Interviewer: The target is a bacterial NADH:ubiquinone oxidoreductase 30kDa subunit domain-containing protein.

Target sequence: MLTNVKEISRDTLLNEVAAMMPQGYRFVTMTCVDCGEYHDIMYHFDKDYVLSTLRLKLLKGQKLPSISDIIFAAIIVENEIRDLFGIPVKGLALNYEGRFLLTEDAPIAPFNKPVVNTETKSNN

Starting minibinder: NEKIEEFYEIAKFQLAEKQLTGSLQLAEYIIRLVQDNKKGKVKLPSKNVDEGEKLAKEILKKYFEYVKIYRKKPDEKIAKEYLKENFKILFELV

Predicted starting complex, target first:
């Protein structure tokens, strides 16, 4: 179970991220969980070897603002999440990562629930 | 102590969910922790050092497997340059 989690919203995301950087936090990575009606989006930061997390519930159909204008390192994981979960990421710069991690013929959004069936959830 | 293990839990989750780019970012962080411990900048139990190195190597293995499986014309040199450019600390294990 993660500690130091702050629940945020799509509307406050950029302000929250921008506020962390002057405090000395370092961006570590993002995680995404498909929870059916929404995606659970988590932004993980480190300060003095302690994990802090901003957590956002993104309803399916909503766009996720990119934090890449504040944190350039987020570009590659944002592209990964878009490609794997089908989340429209607003303001995301294109990069090699989408092609590097997925072939041109790989399924779009292979981890998105409930119907893609790219995992073990088929009757096959 | 227990909070450091949260980074390992996230990395294991990302690996299980095939968030390879995310797991590479976290592997980079974990190897920085291991290096900082060896330099005396942070104190980690020896089991966490061993686990961190093992997990980072597993993530690298999955990354190269992914490149081989999902890119029709895999180029190991390009895959290594990507790591070198974006994950300099992790690349030291390659």
């Amino acid at each position: 179970m993660l500690t130091n989690v702050k629940e945020i919203s799509r509307d406050t995301l950029l302000n929250e991220v921008a506020a962390m950087m002057p405090q000395g936090y370092r961006f570590v990575t993002m995680t995404c969980v498909d929870c059916g009606e929404y995606h659970d989006i988590m932004y993980h930061f480190d300060k003095d070897y302690v994990l802090s997390t901003l957590r956002l519930k993104l309803l399916k159909g909503q766009k996720l603002p990119s934090i890449s204008d504040i944190i350039f390192a987020a570009i590659i994981v944002e592209n990964e999440i878009r490609d794997l979960f089908g989340i429209p990421v607003k303001g995301l710069a294109l990069n090699y990562e989408g092609r590097f991690l997925l072939t041109e013929d790989a399924p779009i959004a292979p981890f998105n629930k409930p119907v893609v069936n790219t995992e073990t959830k088929s009757n096959n | 102590n227990e909070k450091i293990e949260e980074f390992y839990e996230i990395a294991k989750f990302q690996l299980a969910e095939k968030q390879l780019t995310g797991s590479l970012q976290l592997a980079e962080y974990i190897i920085r922790l291991v290096q900082d411990n060896k330099k005396g900048k942070v104190k980690l139990p020896s089991k966490n050092v061993d686990e961190g190195e093992k997990l980072a190597k597993e993530i690298l293995k999955k990354y190269f497997e992914y490149v081989k499986i999902y890119r029709k014309k895999p180029d190991e040199k390009i895959a290594k340059e990507y790591l070198k450019e974006n994950f300099k600390i992790l690349f030291e294990l390659v």

Designer: The structures here are modeled, so every effect on binding is predicted rather than measured.

Interviewer: What happens when the binder takes Thr21Leu and Tyr70Asn?

Designer: The pair is predicted to boost binding. In helix 2, Leu21 keeps threonine's contacts with the target's Ile76 and Glu80 and also reaches Leu101. In helix 3, Asn70 gives up a backbone hydrogen bond to target Thr103. Added nonpolar contact may help, but this trial cannot separate the edits. Both enter the parent, the design we build on.

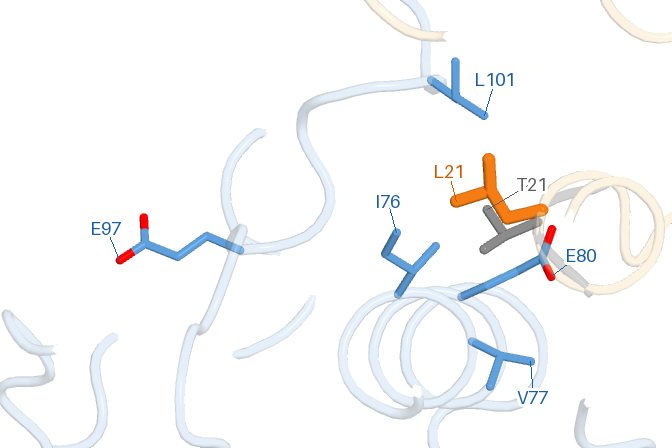
Thr21Leu near target Ile76, Glu80 and Leu101, with the old side chain gray, the new one orange and target residues blue. Only one of the repeated predictions is pictured each time, with dashes for its possible hydrogen bonds; the text follows the consensus of the predictions, so the two can differ.

Interviewer: What about Glu6Gln, in helix 1?

Designer: Predicted binding is about the same. Both side chains touch the target's Leu2 and hydrogen-bond to Thr3, and glutamine adds contact with Leu51. The charge seems unnecessary, and the parent stands.

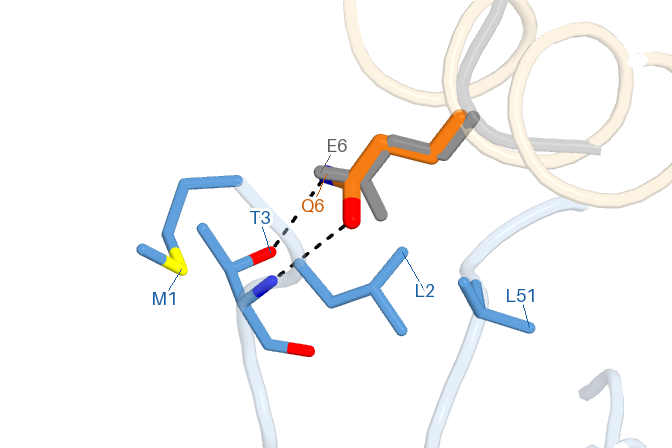
Glu6Gln beside target Leu2, Thr3 and Leu51.

Interviewer: And Gln19Arg, in the loop after that helix?

Designer: It leaves predicted binding level, so Gln19 stays. Arginine retains the hydrogen bond to the target's Cys32 backbone and reaches Phe85 and Phe111. Losing the binder's hydrogen bonds to target Thr29 from Gln14 and Gly22 may offset that.

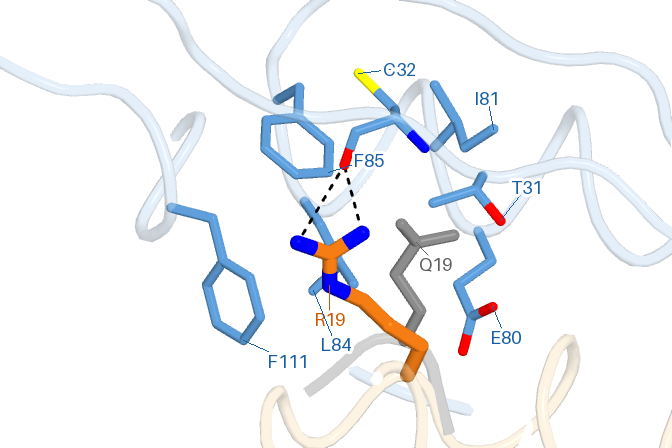
Gln19Arg with target Cys32, Phe85 and Phe111.

Interviewer: How does Gln19Val with Leu21His fare?

Designer: That design is far less likely to bind, by the model, and is dropped. It has no reliable placement, so I cannot describe new contacts. Valine lacks a side chain that could bond to the target's Cys32, and histidine brings polarity toward Ile76 and Leu101. Either could be responsible.

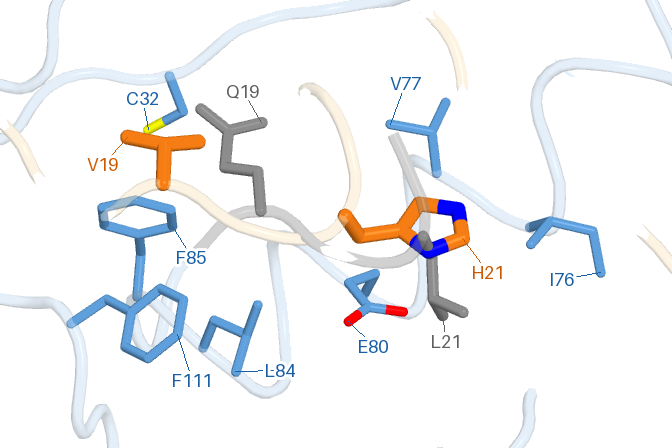
Leu21His and Gln19Val with target Cys32, Ile76 and Glu80.

Interviewer: What does Leu20Phe do in helix 2?

Designer: The prediction hardly moves. Either residue hydrogen-bonds to the target's Glu80 through its backbone, and the ring finds no new partner. The parent keeps leucine.

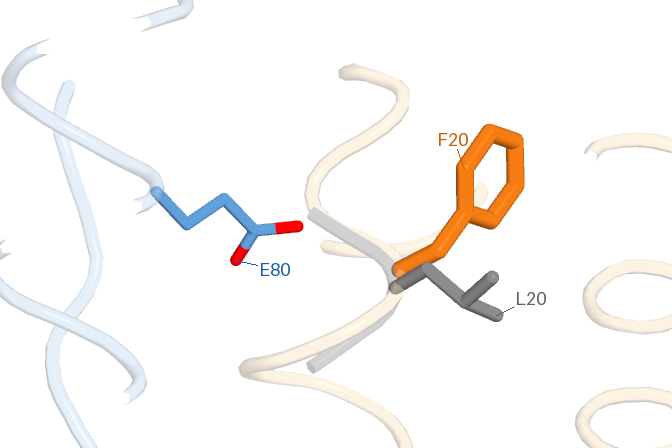
Leu20Phe beside target Glu80.

Interviewer: And Tyr29Ser, along the same helix?

Designer: This one is predicted to bind better and becomes the parent. Tyrosine lies against the target's Val28 and hydrogen-bonds to Asp46, whereas serine only grazes Val28 and Tyr49. However, binder Phe7 now meets target Val28, and binder Leu26 meets Thr29. Removing the ring may let those neighbors settle closer.

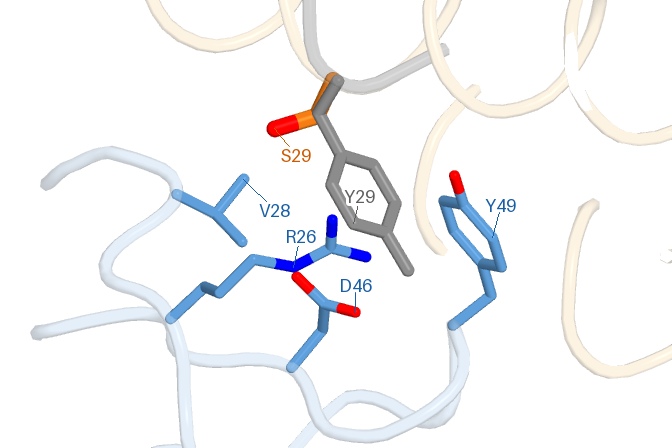
Tyr29Ser with target Val28, Asp46 and Tyr49.

Interviewer: What comes of Gln14Tyr, in helix 1?

Designer: It is predicted to diminish binding sharply, so Gln14 remains. Glutamine hydrogen-bonds to the target's Thr29 and Met30 backbone while touching Thr31. Tyrosine bonds only to Thr31, and binder Leu26 loses Thr29. A slim amide probably fits this strand better than a rigid ring.

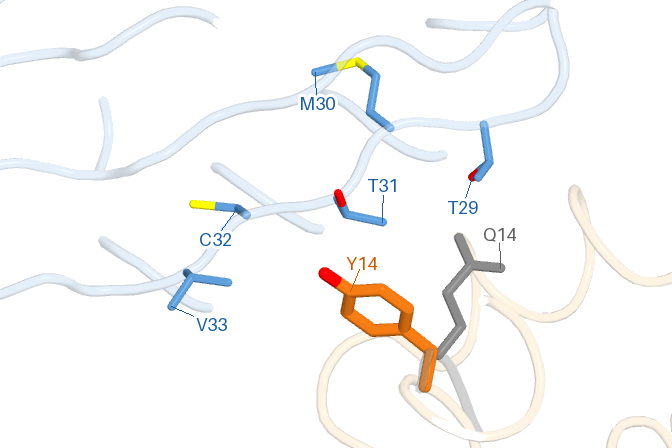
Gln14Tyr against target Thr29, Met30 and Thr31.

Interviewer: How about Tyr82Asp, in helix 4?

Designer: The model sees little difference in binding, and the parent is unchanged. Tyrosine rests against the target's Phe100, while aspartate makes no lasting contact. That aromatic pairing appears dispensable.

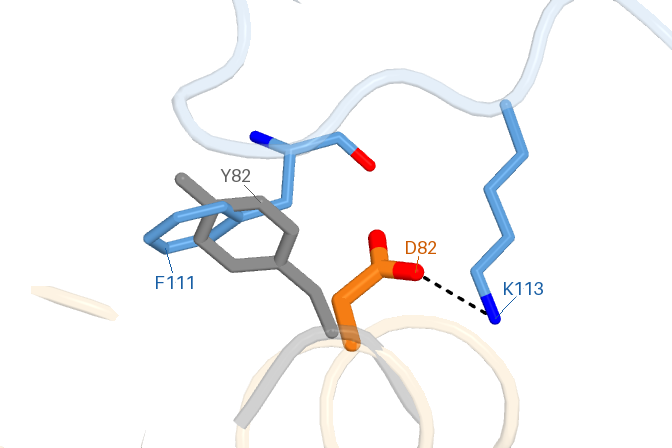
Tyr82Asp near target Phe111 and Lys113, with the old binder overlaid on the new pose.

Interviewer: Suppose Phe7Asn is combined with Leu26Glu.

Designer: Predicted binding stays similar, and neither is kept. Phe7 touches the target's Val28, Asp46, Tyr49 and Leu51, but asparagine retains only Leu51. Glu26 merely brushes target Thr29, which leucine lies against. Binder Gln25 regains its hydrogen bond to Thr29, perhaps compensating.

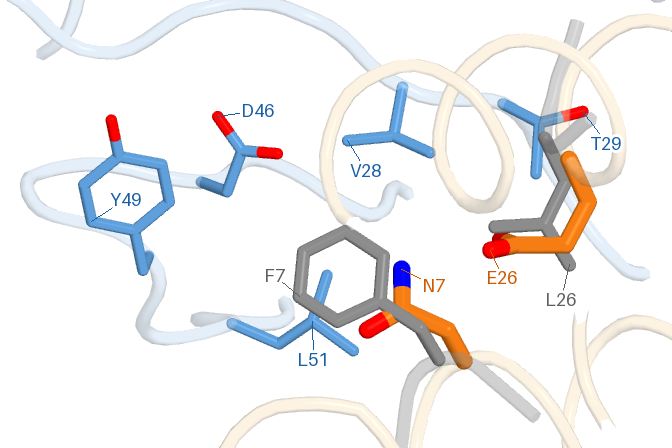
Phe7Asn and Leu26Glu with target Val28, Thr29, Asp46, Tyr49 and Leu51.

Interviewer: What does reversing an earlier edit with Leu21Thr do?

Designer: The design is predicted to bind worse, so leucine stays. Threonine keeps the target's Ile76 and Glu80, adds Phe100 and makes another hydrogen bond to Glu80. Those contacts don't explain the decline. I infer that burying a larger nonpolar side chain is worth more here than the extra bond.

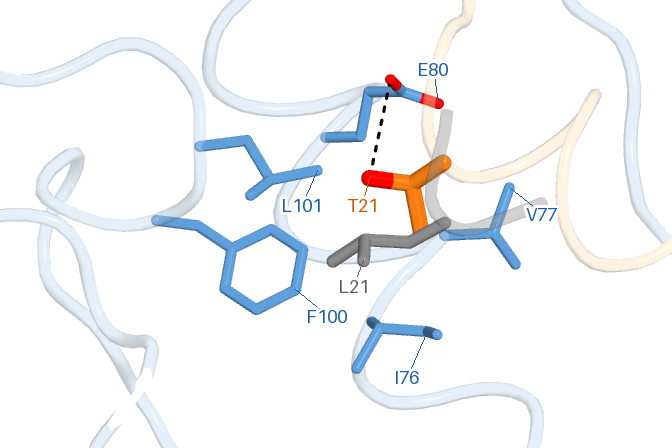
Leu21Thr among target Ile76, Glu80 and Phe100.

Interviewer: And Phe87Gln, in a loop after helix 4?

Designer: Its predicted effect is negligible, and it is not adopted. Glutamine loses phenylalanine's contact with the target's Ile76, but the binder shifts and its Tyr82 meets Ile76 instead, possibly standing in.

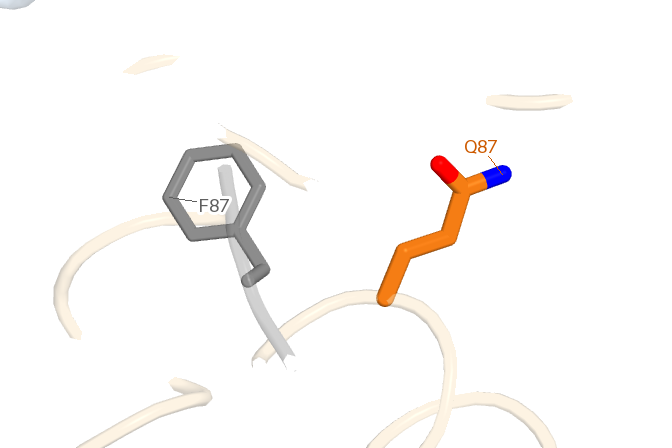
Phe87Gln, with the old binder overlaid on the new pose and no target residue near enough to draw.

Interviewer: What about Tyr63Arg, in helix 3?

Designer: By the model, it is much less likely to bind, and Tyr63 stays. The contacts offer little explanation: tyrosine has no consistent target partner, and arginine just skims the target's Leu101. The ring may support the binder's own fold.

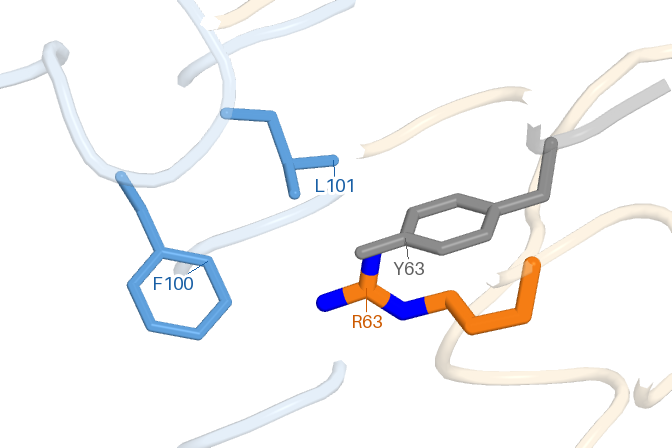
Tyr63Arg near target Phe100 and Leu101.

Interviewer: How does Leu21Phe turn out?

Designer: It is predicted to boost binding and joins the parent. In the current parent, leucine touches the target's Ile76 and Glu80. Phenylalanine keeps these, including the backbone hydrogen bond, and extends to Phe100 and Leu101, apparently filling the nonpolar patch more fully. Binder Gln25 also recovers its bond to target Thr29, while binder Gln14 switches from Thr29 to Thr31.

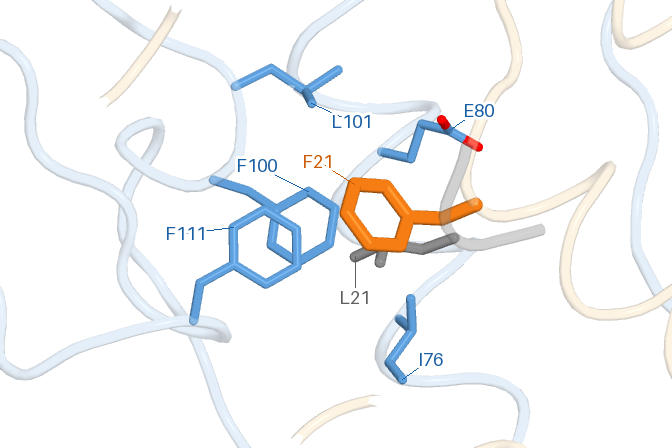
Leu21Phe among target Ile76, Glu80, Phe100 and Leu101.

Interviewer: And Leu20Ala, next door?

Designer: That design is predicted to bind far worse and is set aside. The backbone hydrogen bond to the target's Glu80 disappears, binder Phe21 loses Phe100, and binder Gln25 loses its bond to Thr29. Since leucine and phenylalanine both serve at position 20, bulk there may hold the start of helix 2 in place.

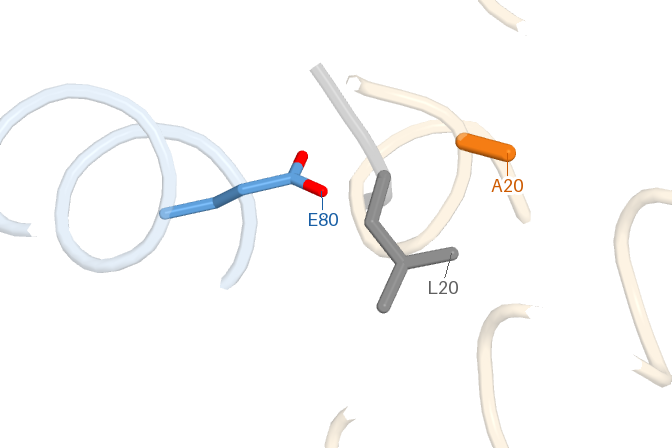
Leu20Ala beside target Glu80, with the old binder overlaid on the new pose.

Interviewer: What happens with Phe21Leu and Tyr82Phe?

Designer: Together they leave predicted binding about even, so the parent holds. Leu21 loses the target's Leu101, while Phe82 touches both Leu101 and Ile76, which tyrosine only skirts. One edit may make up for the other.

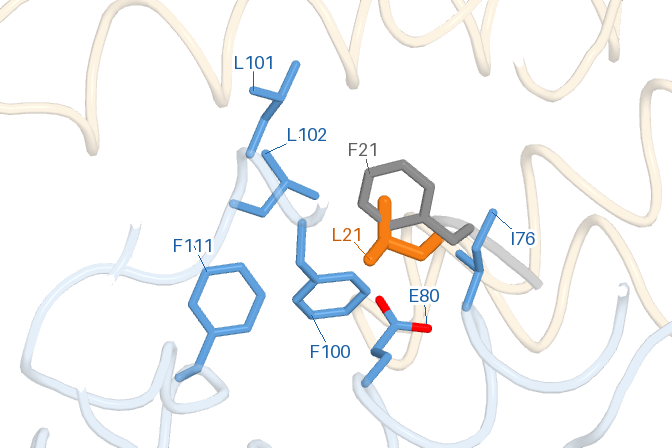
Phe21Leu with target Ile76, Glu80, Phe100 and Leu101.

Interviewer: And Phe7Tyr with Tyr82Phe?

Designer: Predicted binding is essentially unchanged, and neither carries forward. Tyr7 gains a hydrogen bond to the target's Asp46 but loses Val28 and Tyr49. Phe82 trades a glancing contact with target Ile76 for contact with Ile108. These exchanges seem to balance.

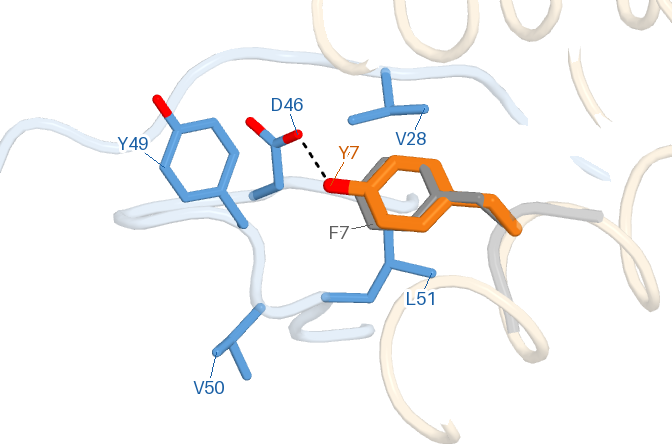
Phe7Tyr with target Val28, Asp46, Tyr49 and Leu51.

Interviewer: Which design is best overall?

Designer: The one carrying Thr21Phe, Tyr29Ser and Tyr70Asn. It is predicted to bind far better than the start, with a confidently modeled interface.

Final sequence: NEKIEEFYEIAKFQLAEKQLFGSLQLAESIIRLVQDNKKGKVKLPSKNVDEGEKLAKEILKKYFEYVKINRKKPDEKIAKEYLKENFKILFELV

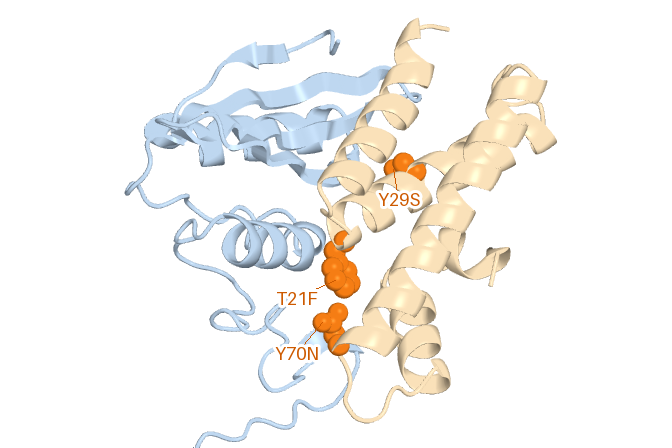
The final complex, with the target pale blue, the binder pale orange and side chains that differ from the start as orange spheres.

Interviewer: What does this target want from a binder?

Designer: The predictions favor a large nonpolar side chain at binder position 21, against the target's Ile76, Phe100 and Leu101. They also favor bulk at 20, with the backbones of binder residues 20 to 22 bonding to target Glu80. Along the target's strand from Thr29 to Cys32, they support polar partners: binder Gln14, Gln25, and glutamine or arginine at 19. At binder position 29, small serine is preferred to tyrosine.

Binder positions 6, 7, 26, 82 and 87 tolerate the changes tried, and Asn70's own contribution remains unknown. The predictions argue against tyrosine at 14, alanine at 20, threonine at 21, arginine at 63, and valine at 19 combined with histidine at 21.